Target, phosphoglycerate mutase from Bacillales: MKIGLVRHFKVKRGLPAKGWMSGEELTRWFTEYDQSEVEIGTTEMNGIQWQRCYASDMPRARITAQTIHSGPIRYMEGLREIPYPAFERISQRRLPIIGWLLWMRAAWLLGHGAFQESRAGVRARAARVVDEITAEGDGVNILLVGHAAFMQELSRELRRRGFKGPRFRRAANGQLYLFERQG

Starting binder, a 68-residue minibinder: MLEMYLHFLRLLAYLYRRYERRLQRYIEAGSDDEDELRLIDDDYDDVFDFLEMIRDEKIKAIAEGYVF

Backbone model:
Amino acid sequence: MKIGLVRHFKVKRGLPAKGWMSGEELTRWFTEYDQSEVEIGTTEMNGIQWQRCYASDMPRARITAQTIHSGPIRYMEGLREIPYPAFERISQRRLPIIGWLLWMRAAWLLGHGAFQESRAGVRARAARVVDEITAEGDGVNILLVGHAAFMQELSRELRRRGFKGPRFRRAANGQLYLFERQG
Amino acid sequence: MLEMYLHFLRLLAYLYRRYERRLQRYIEAGSDDEDELRLIDDDYDDVFDFLEMIRDEKIKAIAEGYVF
Repeated sequence: MKIGLVRHFKVKRGLPAKGWMSGEELTRWFTEYDQSEVEIGTTEMNGIQWQRCYASDMPRARITAQTIHSGPIRYMEGLREIPYPAFERISQRRLPIIGWLLWMRAAWLLGHGAFQESRAGVRARAARVVDEITAEGDGVNILLVGHAAFMQELSRELRRRGFKGPRFRRAANGQLYLFERQG
Repeated sequence: MLEMYLHFLRLLAYLYRRYERRLQRYIEAGSDDEDELRLIDDDYDDVFDFLEMIRDEKIKAIAEGYVF
């Protein structure tokens, strides 16, 4: 059985380029990012016939899946990115974007209550996704189109389930990551 | 910049010690829970990834990999 993970294409809205931001400004930026278009690219599919495709229902993942897969696509809320935190609960200060990203990462690793979904919750969601996509057995090759942070948790779950595949921390946009398990 | 860097290095040290204590407790209990051990290994991997984030090389590219 082959499972391919693909991170959505690069979103046209880039990181905030300037200045110091409040948590409210950063939340607004993420809201706009979530509604933004992607730079259409290509994904090397390695000549594999993908019998099923599941994708996150977020716009950037929808568009990517529709671009790279010609067959039916099942959209899943379970493939969504990890929700961004309530930034104001992490810091009341205006920070540069890199400061926010470092604090957000630290807060995540510390188990901070600003996050809507816990680390344990994300692991459970990844397990449910793998249960759903593998429910019919190992007879099909499955394409999953999703998001960088959640894909890392998916990859960890796939390895727990006996799949072999690459280790990655920061999936490249539009890149296929192939996981295989012998039936 | 230096002050922010020092803050995150202290947070990194705290996270590493927390991981180390979790691993120590697992060993001292004589545990054979493979699921727990995999979670501890994931915690180590996350601490190392945070170290890579703190490095100022290509921080923008790293940030794009996390958020987008």

The site on the target is mostly helical. It combines a hydrophobic patch, including I98, L101, L102, W103, A106, L109 and L110, with the arginines R105, R119, R123, R156, R159 and R160, and with R167 and R169 in a loop. The binder faces it with two helices.

All structures and shifts in binding described here are computed, and none has been confirmed by measurement. Each mutant carries changes to the binder and is made from, and compared with, the reference: the best design so far, initially the starting binder.

Would the L11E+F48W+Y66F mutant be preferred over the reference for engaging the target?

Prediction: No, the reference is expected to bind far better. In the reference, binder L11 rests on target W103, F48 on target R169, and Y66 on target R105 and R170. The mutant cannot be placed reliably on the target. A charged glutamate beside the tryptophan is a plausible cost, but its effect cannot be separated from the two aromatic swaps.

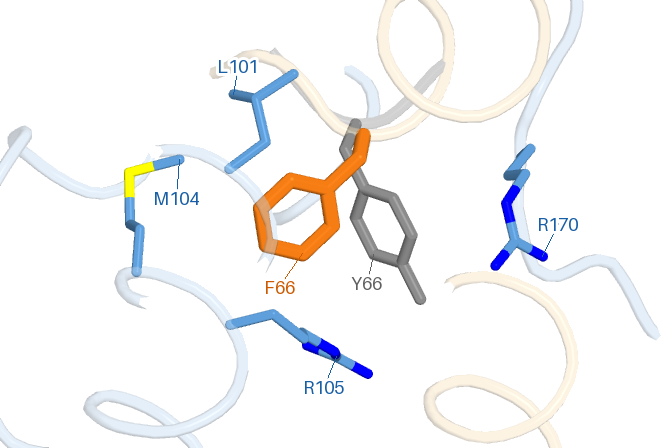
Y66F beside target L101, M104, R105 and R170, with the old side chain gray, the new one orange and target residues blue, as in all close-ups. These views use one predicted model apiece and draw its polar contacts as dashes; the text follows the consensus of the predictions, so the two can differ.

What consequence does D46G have for binding to the target?

Prediction: Modelled binding becomes far weaker. Binder D46, on the second helix, forms salt bridges with target R105, R119 and R156 and touches L109. With glycine there, no dependable bound arrangement emerges. The likely cost is the loss of a negative charge among clustered arginines, and glycine may also loosen the helix.

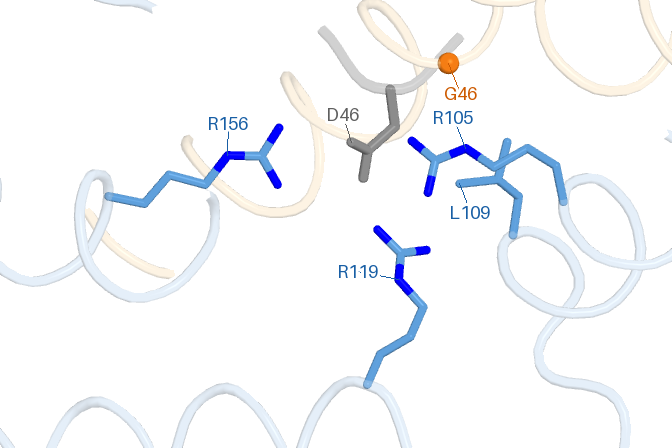
D46G laid onto the reference pose, with target R105, L109, R119 and R156.

How is the effect of F50V on binding best characterised?

Prediction: Strongly unfavourable, with much poorer computed binding. The ring of binder F50 lies against target R105, A106 and L109, whereas the valine mutant has no clear docking position. Valine is still hydrophobic, but it is probably too short to fill this space, and its branched shape is less suited to a helix.

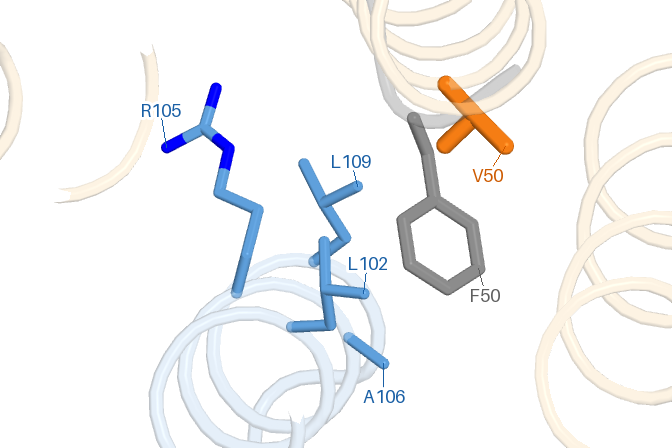
F50V among target L102, R105, A106 and L109.

Would D46E+E64N+F68L engage the target better than the reference?

Prediction: No, it is expected to bind far worse. Besides the arginine-bound D46, the changes affect binder E64 and F68, whose backbones hydrogen-bond to target R7 and Y33 respectively. The mutant's contacts are uncertain. Glutamate keeps the charge at position 46 but carries it farther out, so geometry may matter there, although the other two changes could also be responsible.

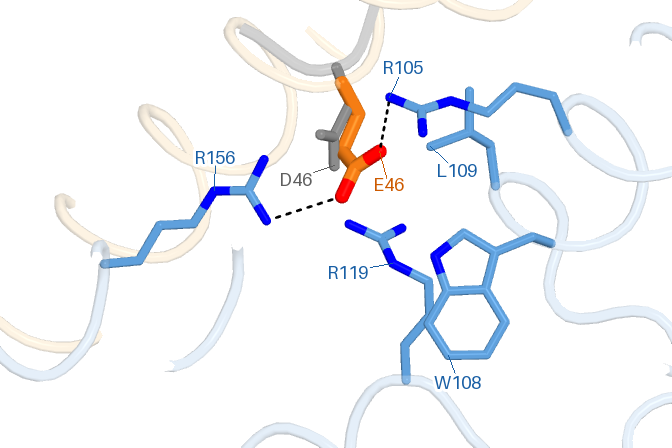
D46E with target R105, W108, L109, R119 and R156.

What happens to binding with D45G+F48V+I54M?

Prediction: Computed binding becomes far weaker. Binder D45 pairs with target R156 and R169, binder F48 leans on that same R169, and binder I54 only grazes target L102. No trustworthy pose is obtained for the mutant. Removing both an acid and a ring from around one arginine may be costly, but neither change is tested alone.

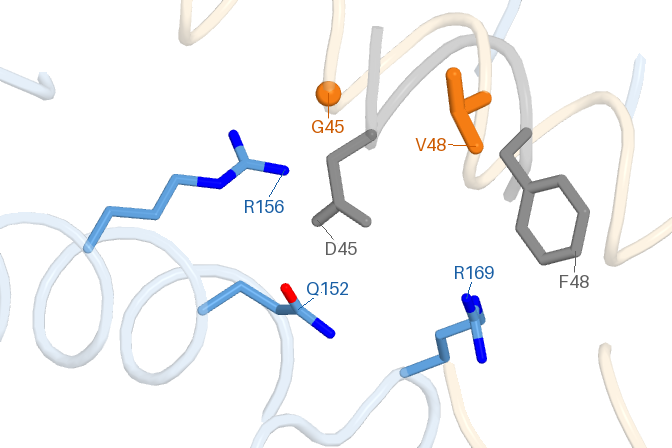
D45G+F48V near target Q152, R156 and R169.

What sort of effect does D46Q+D49Q+I62K have on binding?

Prediction: A very unfavourable one, as modelled binding drops sharply. In the reference, binder D46 sits in its arginine cluster, D49 forms salt bridges with target R105 and R170, and I62 touches target R170. The mutant, whose position is unresolved, neutralises two acids and adds a lysine. That charge shift plausibly suits a basic surface poorly, though each change's share is unknown.

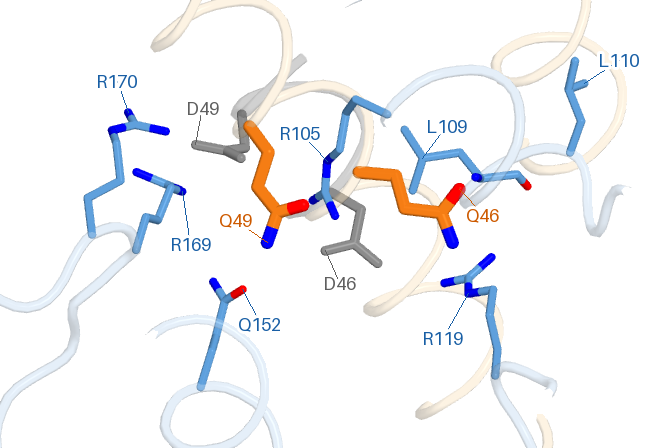
D46Q+D49Q overlaid on the reference pose, with target residues including R105, R119, R169 and R170.

Would the I62V mutant be preferred over the reference?

Prediction: No, the two are expected to bind about equally, and the reference stays. The shorter valine gives up the contact of binder I62 with target R170, while elsewhere binder H7 comes to touch target W103. The contact at position 62 appears either to be worth little or to be offset.

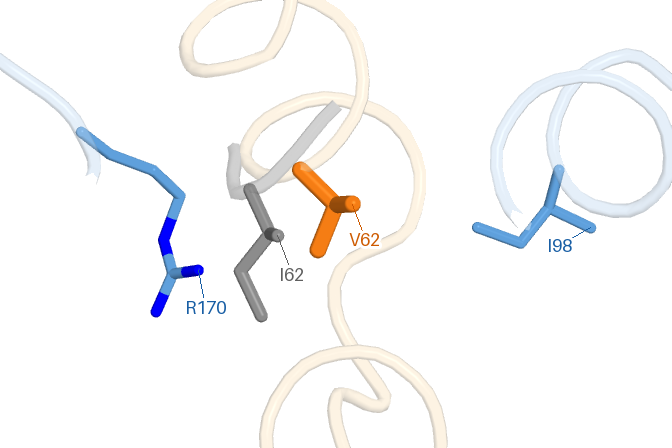
I62V with target I98 and R170.

What consequence does R18Y+R38W+D45Y have for binding?

Prediction: Modelled binding weakens greatly. Binder R18 hydrogen-bonds to the backbone of target L109, despite lying near the like charge of target R119. Binder R38 lies along target R160, and binder D45 pairs with target R156 and R169. The mutant has no convincing fit. Three bulky aromatics may crowd the interface or sacrifice useful polar contacts, outweighing any relief from repulsion.

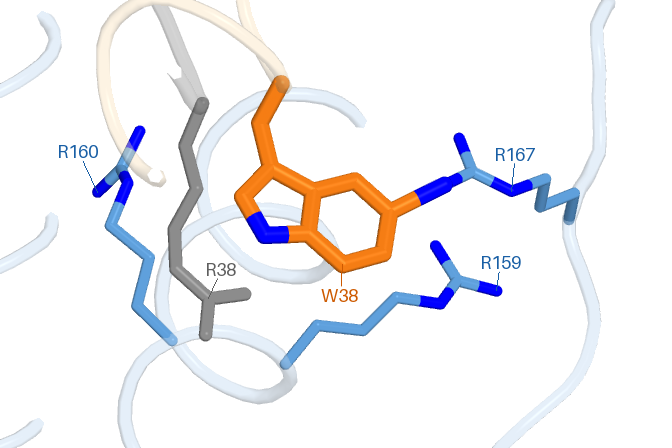
R38W beside target R159, R160 and R167.

How is the effect of F8N+D49Y+G65Y best described?

Prediction: Unfavourable, with a large fall in computed binding. Binder F8 covers target L102 and W103, D49 lies among target R105, R169 and R170, and G65, in the binder's terminal loop, hardly meets the target. The new contacts cannot be assigned with confidence. A small polar asparagine would cover the hydrophobic patch poorly, and either tyrosine might be too bulky.

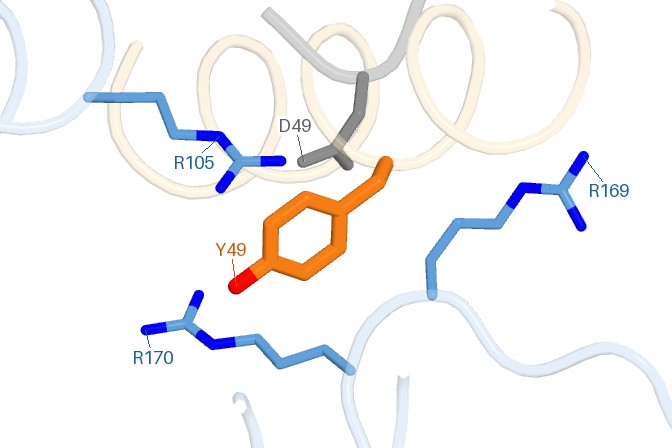
D49Y with target R105, R169 and R170.

Would L15M+D42N+G65P be preferred for engaging the target?

Prediction: No, the reference is expected to bind much better. Binder L15 nestles against target L109 and L110, and binder D42 forms salt bridges with target R156 and R160. Proline would restrict the loop at the binder's flexible G65. With packing, charge and backbone freedom altered together, and no reliable pose, the loss cannot be pinned on one change.

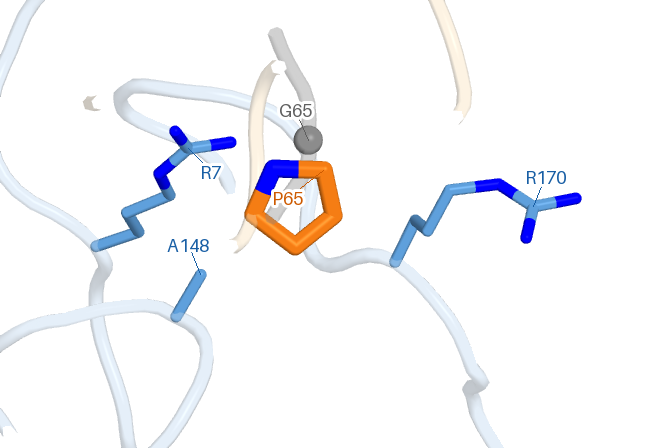
G65P near target R7, A148 and R170.

What does L11I do to binding?

Prediction: Modelled binding becomes far stronger, and this mutant is the new reference. On the binder's first helix, L11 touches target W103, whereas I11 also reaches target A106 and L110. Binder M1 and H7 gain contacts with target P96 and W103 respectively. The two side chains are the same size, so the gain probably comes from a shape that better fits the hydrophobic patch.

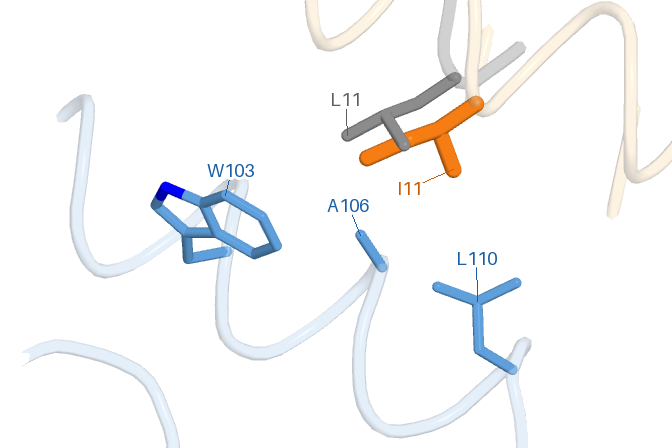
L11I against target W103, A106 and L110.

How is the effect of I11G+D46N+F68N on binding best characterised?

Prediction: Strongly unfavourable, with far weaker computed binding. Glycine removes the side chain that binder I11 sets into the hydrophobic patch, and asparagine removes the charge that binder D46 offers to target R119 and R156. Binder F68 only brushes target I82 in this reference. The mutant's placement is uncertain, but the first two changes seem the likelier causes.

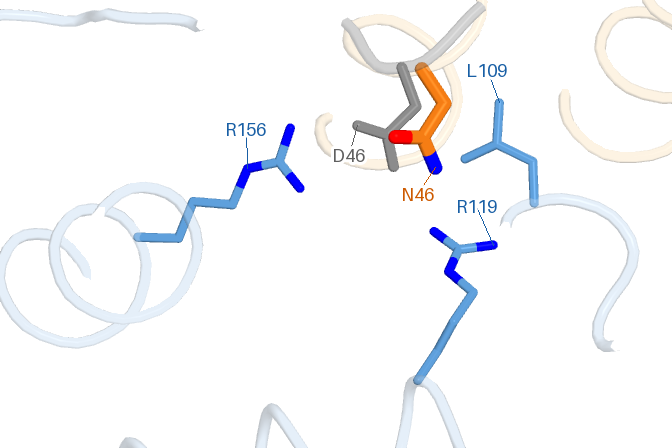
D46N superimposed on the reference pose, with target L109, R119 and R156.

Would the L12A+D42N+D49G mutant be preferred over the reference?

Prediction: Yes, it is expected to bind better, and all three changes are carried forward with L11I. Binder position 12 has no lasting target contact before or after. Binder N42 still lies against target R156 but loses the salt bridges to R156 and R160, while binder D35 gains one with target R160. Binder G49 gives up the bridge to target R105 and scarcely reaches R169. These contacts do not readily explain the gain, but they suggest that the acids at 42 and 49 are dispensable here.

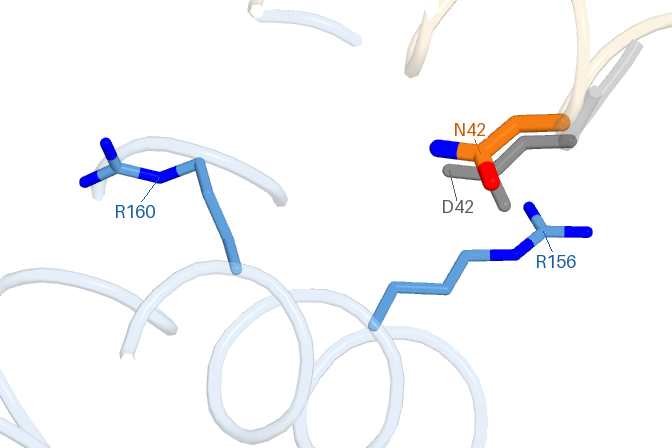
D42N beside target R156 and R160.

What consequence does E57R have for binding?

Prediction: Essentially none, with computed binding about the same, so the reference is kept. Binder E57 lies against target I98 and L102, while arginine only skims I98. Elsewhere, binder I59, I62 and F68 pick up contacts with target L15, I98 and F30 respectively, which may compensate. Neither charge seems to offer an advantage on this nonpolar surface.

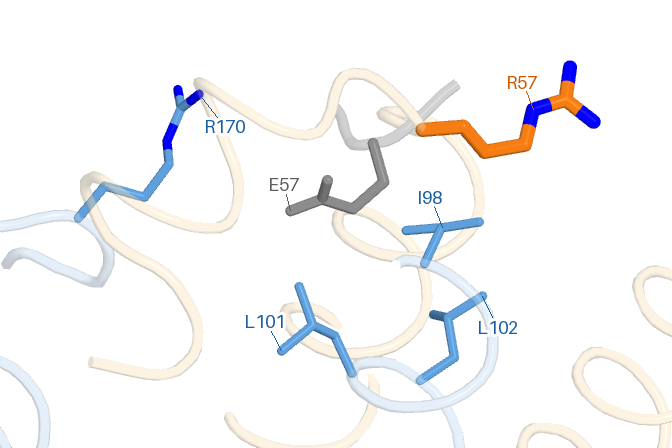
E57R with target I98, L101, L102 and R170.

What sort of effect does R38Q+F50K+A61T have on binding?

Prediction: An unfavourable one, as modelled binding suffers heavily. Binder F50 now spans target L102, R105, A106 and L109, while R38 touches target R160 and A61 just reaches target I98. No credible complex is obtained for the mutant. Lysine would put a positive charge into a largely hydrophobic spot beside an arginine. That reading agrees with F50V, though F50K is not isolated.

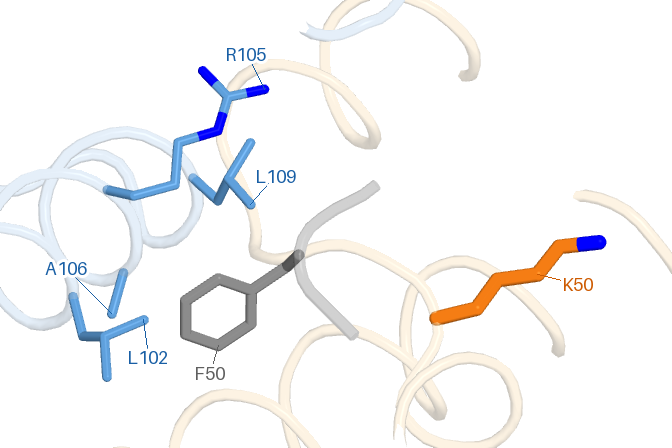
F50K laid onto the reference pose, among target L102, R105, A106 and L109.

Would E57M engage the target better than the reference?

Prediction: Yes, it is expected to bind better and becomes the reference. Binder M57 touches target I98 and L102, just as the glutamate does, while binder I11 loses its contact with target L110. The benefit probably lies in chemistry: a flexible, nonpolar methionine suits these hydrophobic partners better than either glutamate or arginine.

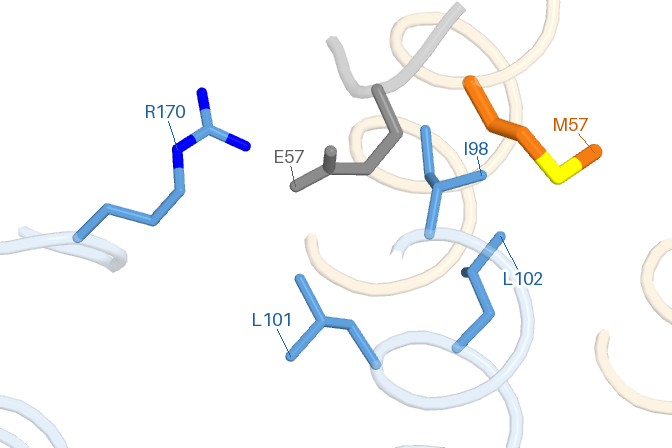
E57M with target I98, L101, L102 and R170.

What happens to binding with Y5F+R38Q+N42D?

Prediction: Computed binding is about unchanged, and the changes are not kept. Binder F5 reaches target I98 and L102, where tyrosine has no consistent contact, and binder Q38 keeps the contact with target R160. Binder D42 regains its salt bridges to target R156 and R160. However, binder D35 loses its bridge to target R160, and binder F50 no longer touches target L102. The gains and losses may cancel.

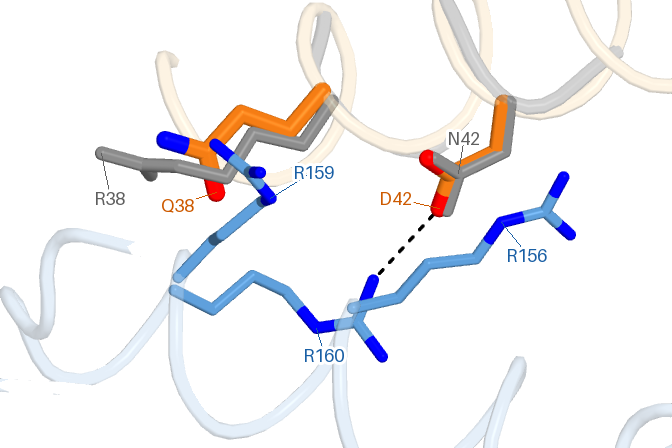
R38Q+N42D near target R156, R159 and R160.

The best design of the series carries L11I+L12A+D42N+D49G+E57M. It is predicted to bind far better than the starting binder, and its interface is modelled with confidence.

Final binder: MLEMYLHFLRIAAYLYRRYERRLQRYIEAGSDDEDELRLIDNDYDDVFGFLEMIRDMKIKAIAEGYVF

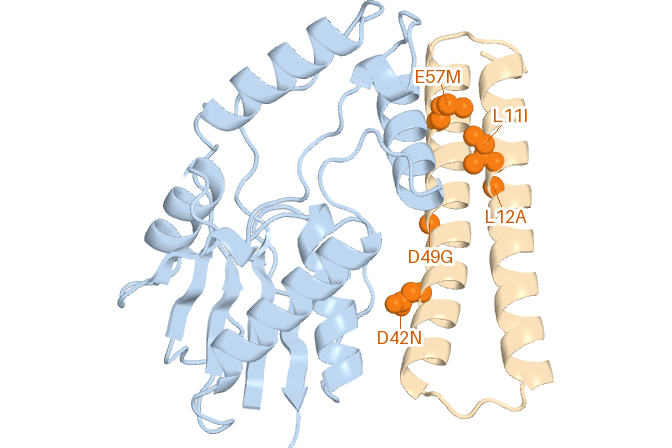
The whole final complex, with the target pale blue, the binder pale orange and the side chains that differ from the start as orange spheres.

What does this target want from a binder?

The predictions favour well-fitted nonpolar side chains over the target's hydrophobic patch. On the binder's first helix, isoleucine is much preferred to leucine at 11, against target W103 and A106. Binder F8, Y14 and L15 extend that surface, though none is tested alone. On the second helix, the preference is for a large aromatic at 50, against target L102, R105, A106 and L109, and for methionine over a charged residue at 57, against target I98 and L102.

They also favour acids at particular places along the target's arginines. The clearest case is binder D46, between target R105, R119 and R156, with binder D35, D41, D43, D45 and E52 supplying further salt bridges. More acid is not automatically better, since the best design has neutral residues at 42 and 49.

The changes to avoid, by these predictions, are replacing binder D46 and putting a small or charged residue at 50. On the weaker evidence of combined changes, the same goes for glycine or glutamate at 11, a small polar residue at 8, and removing the acid at 45.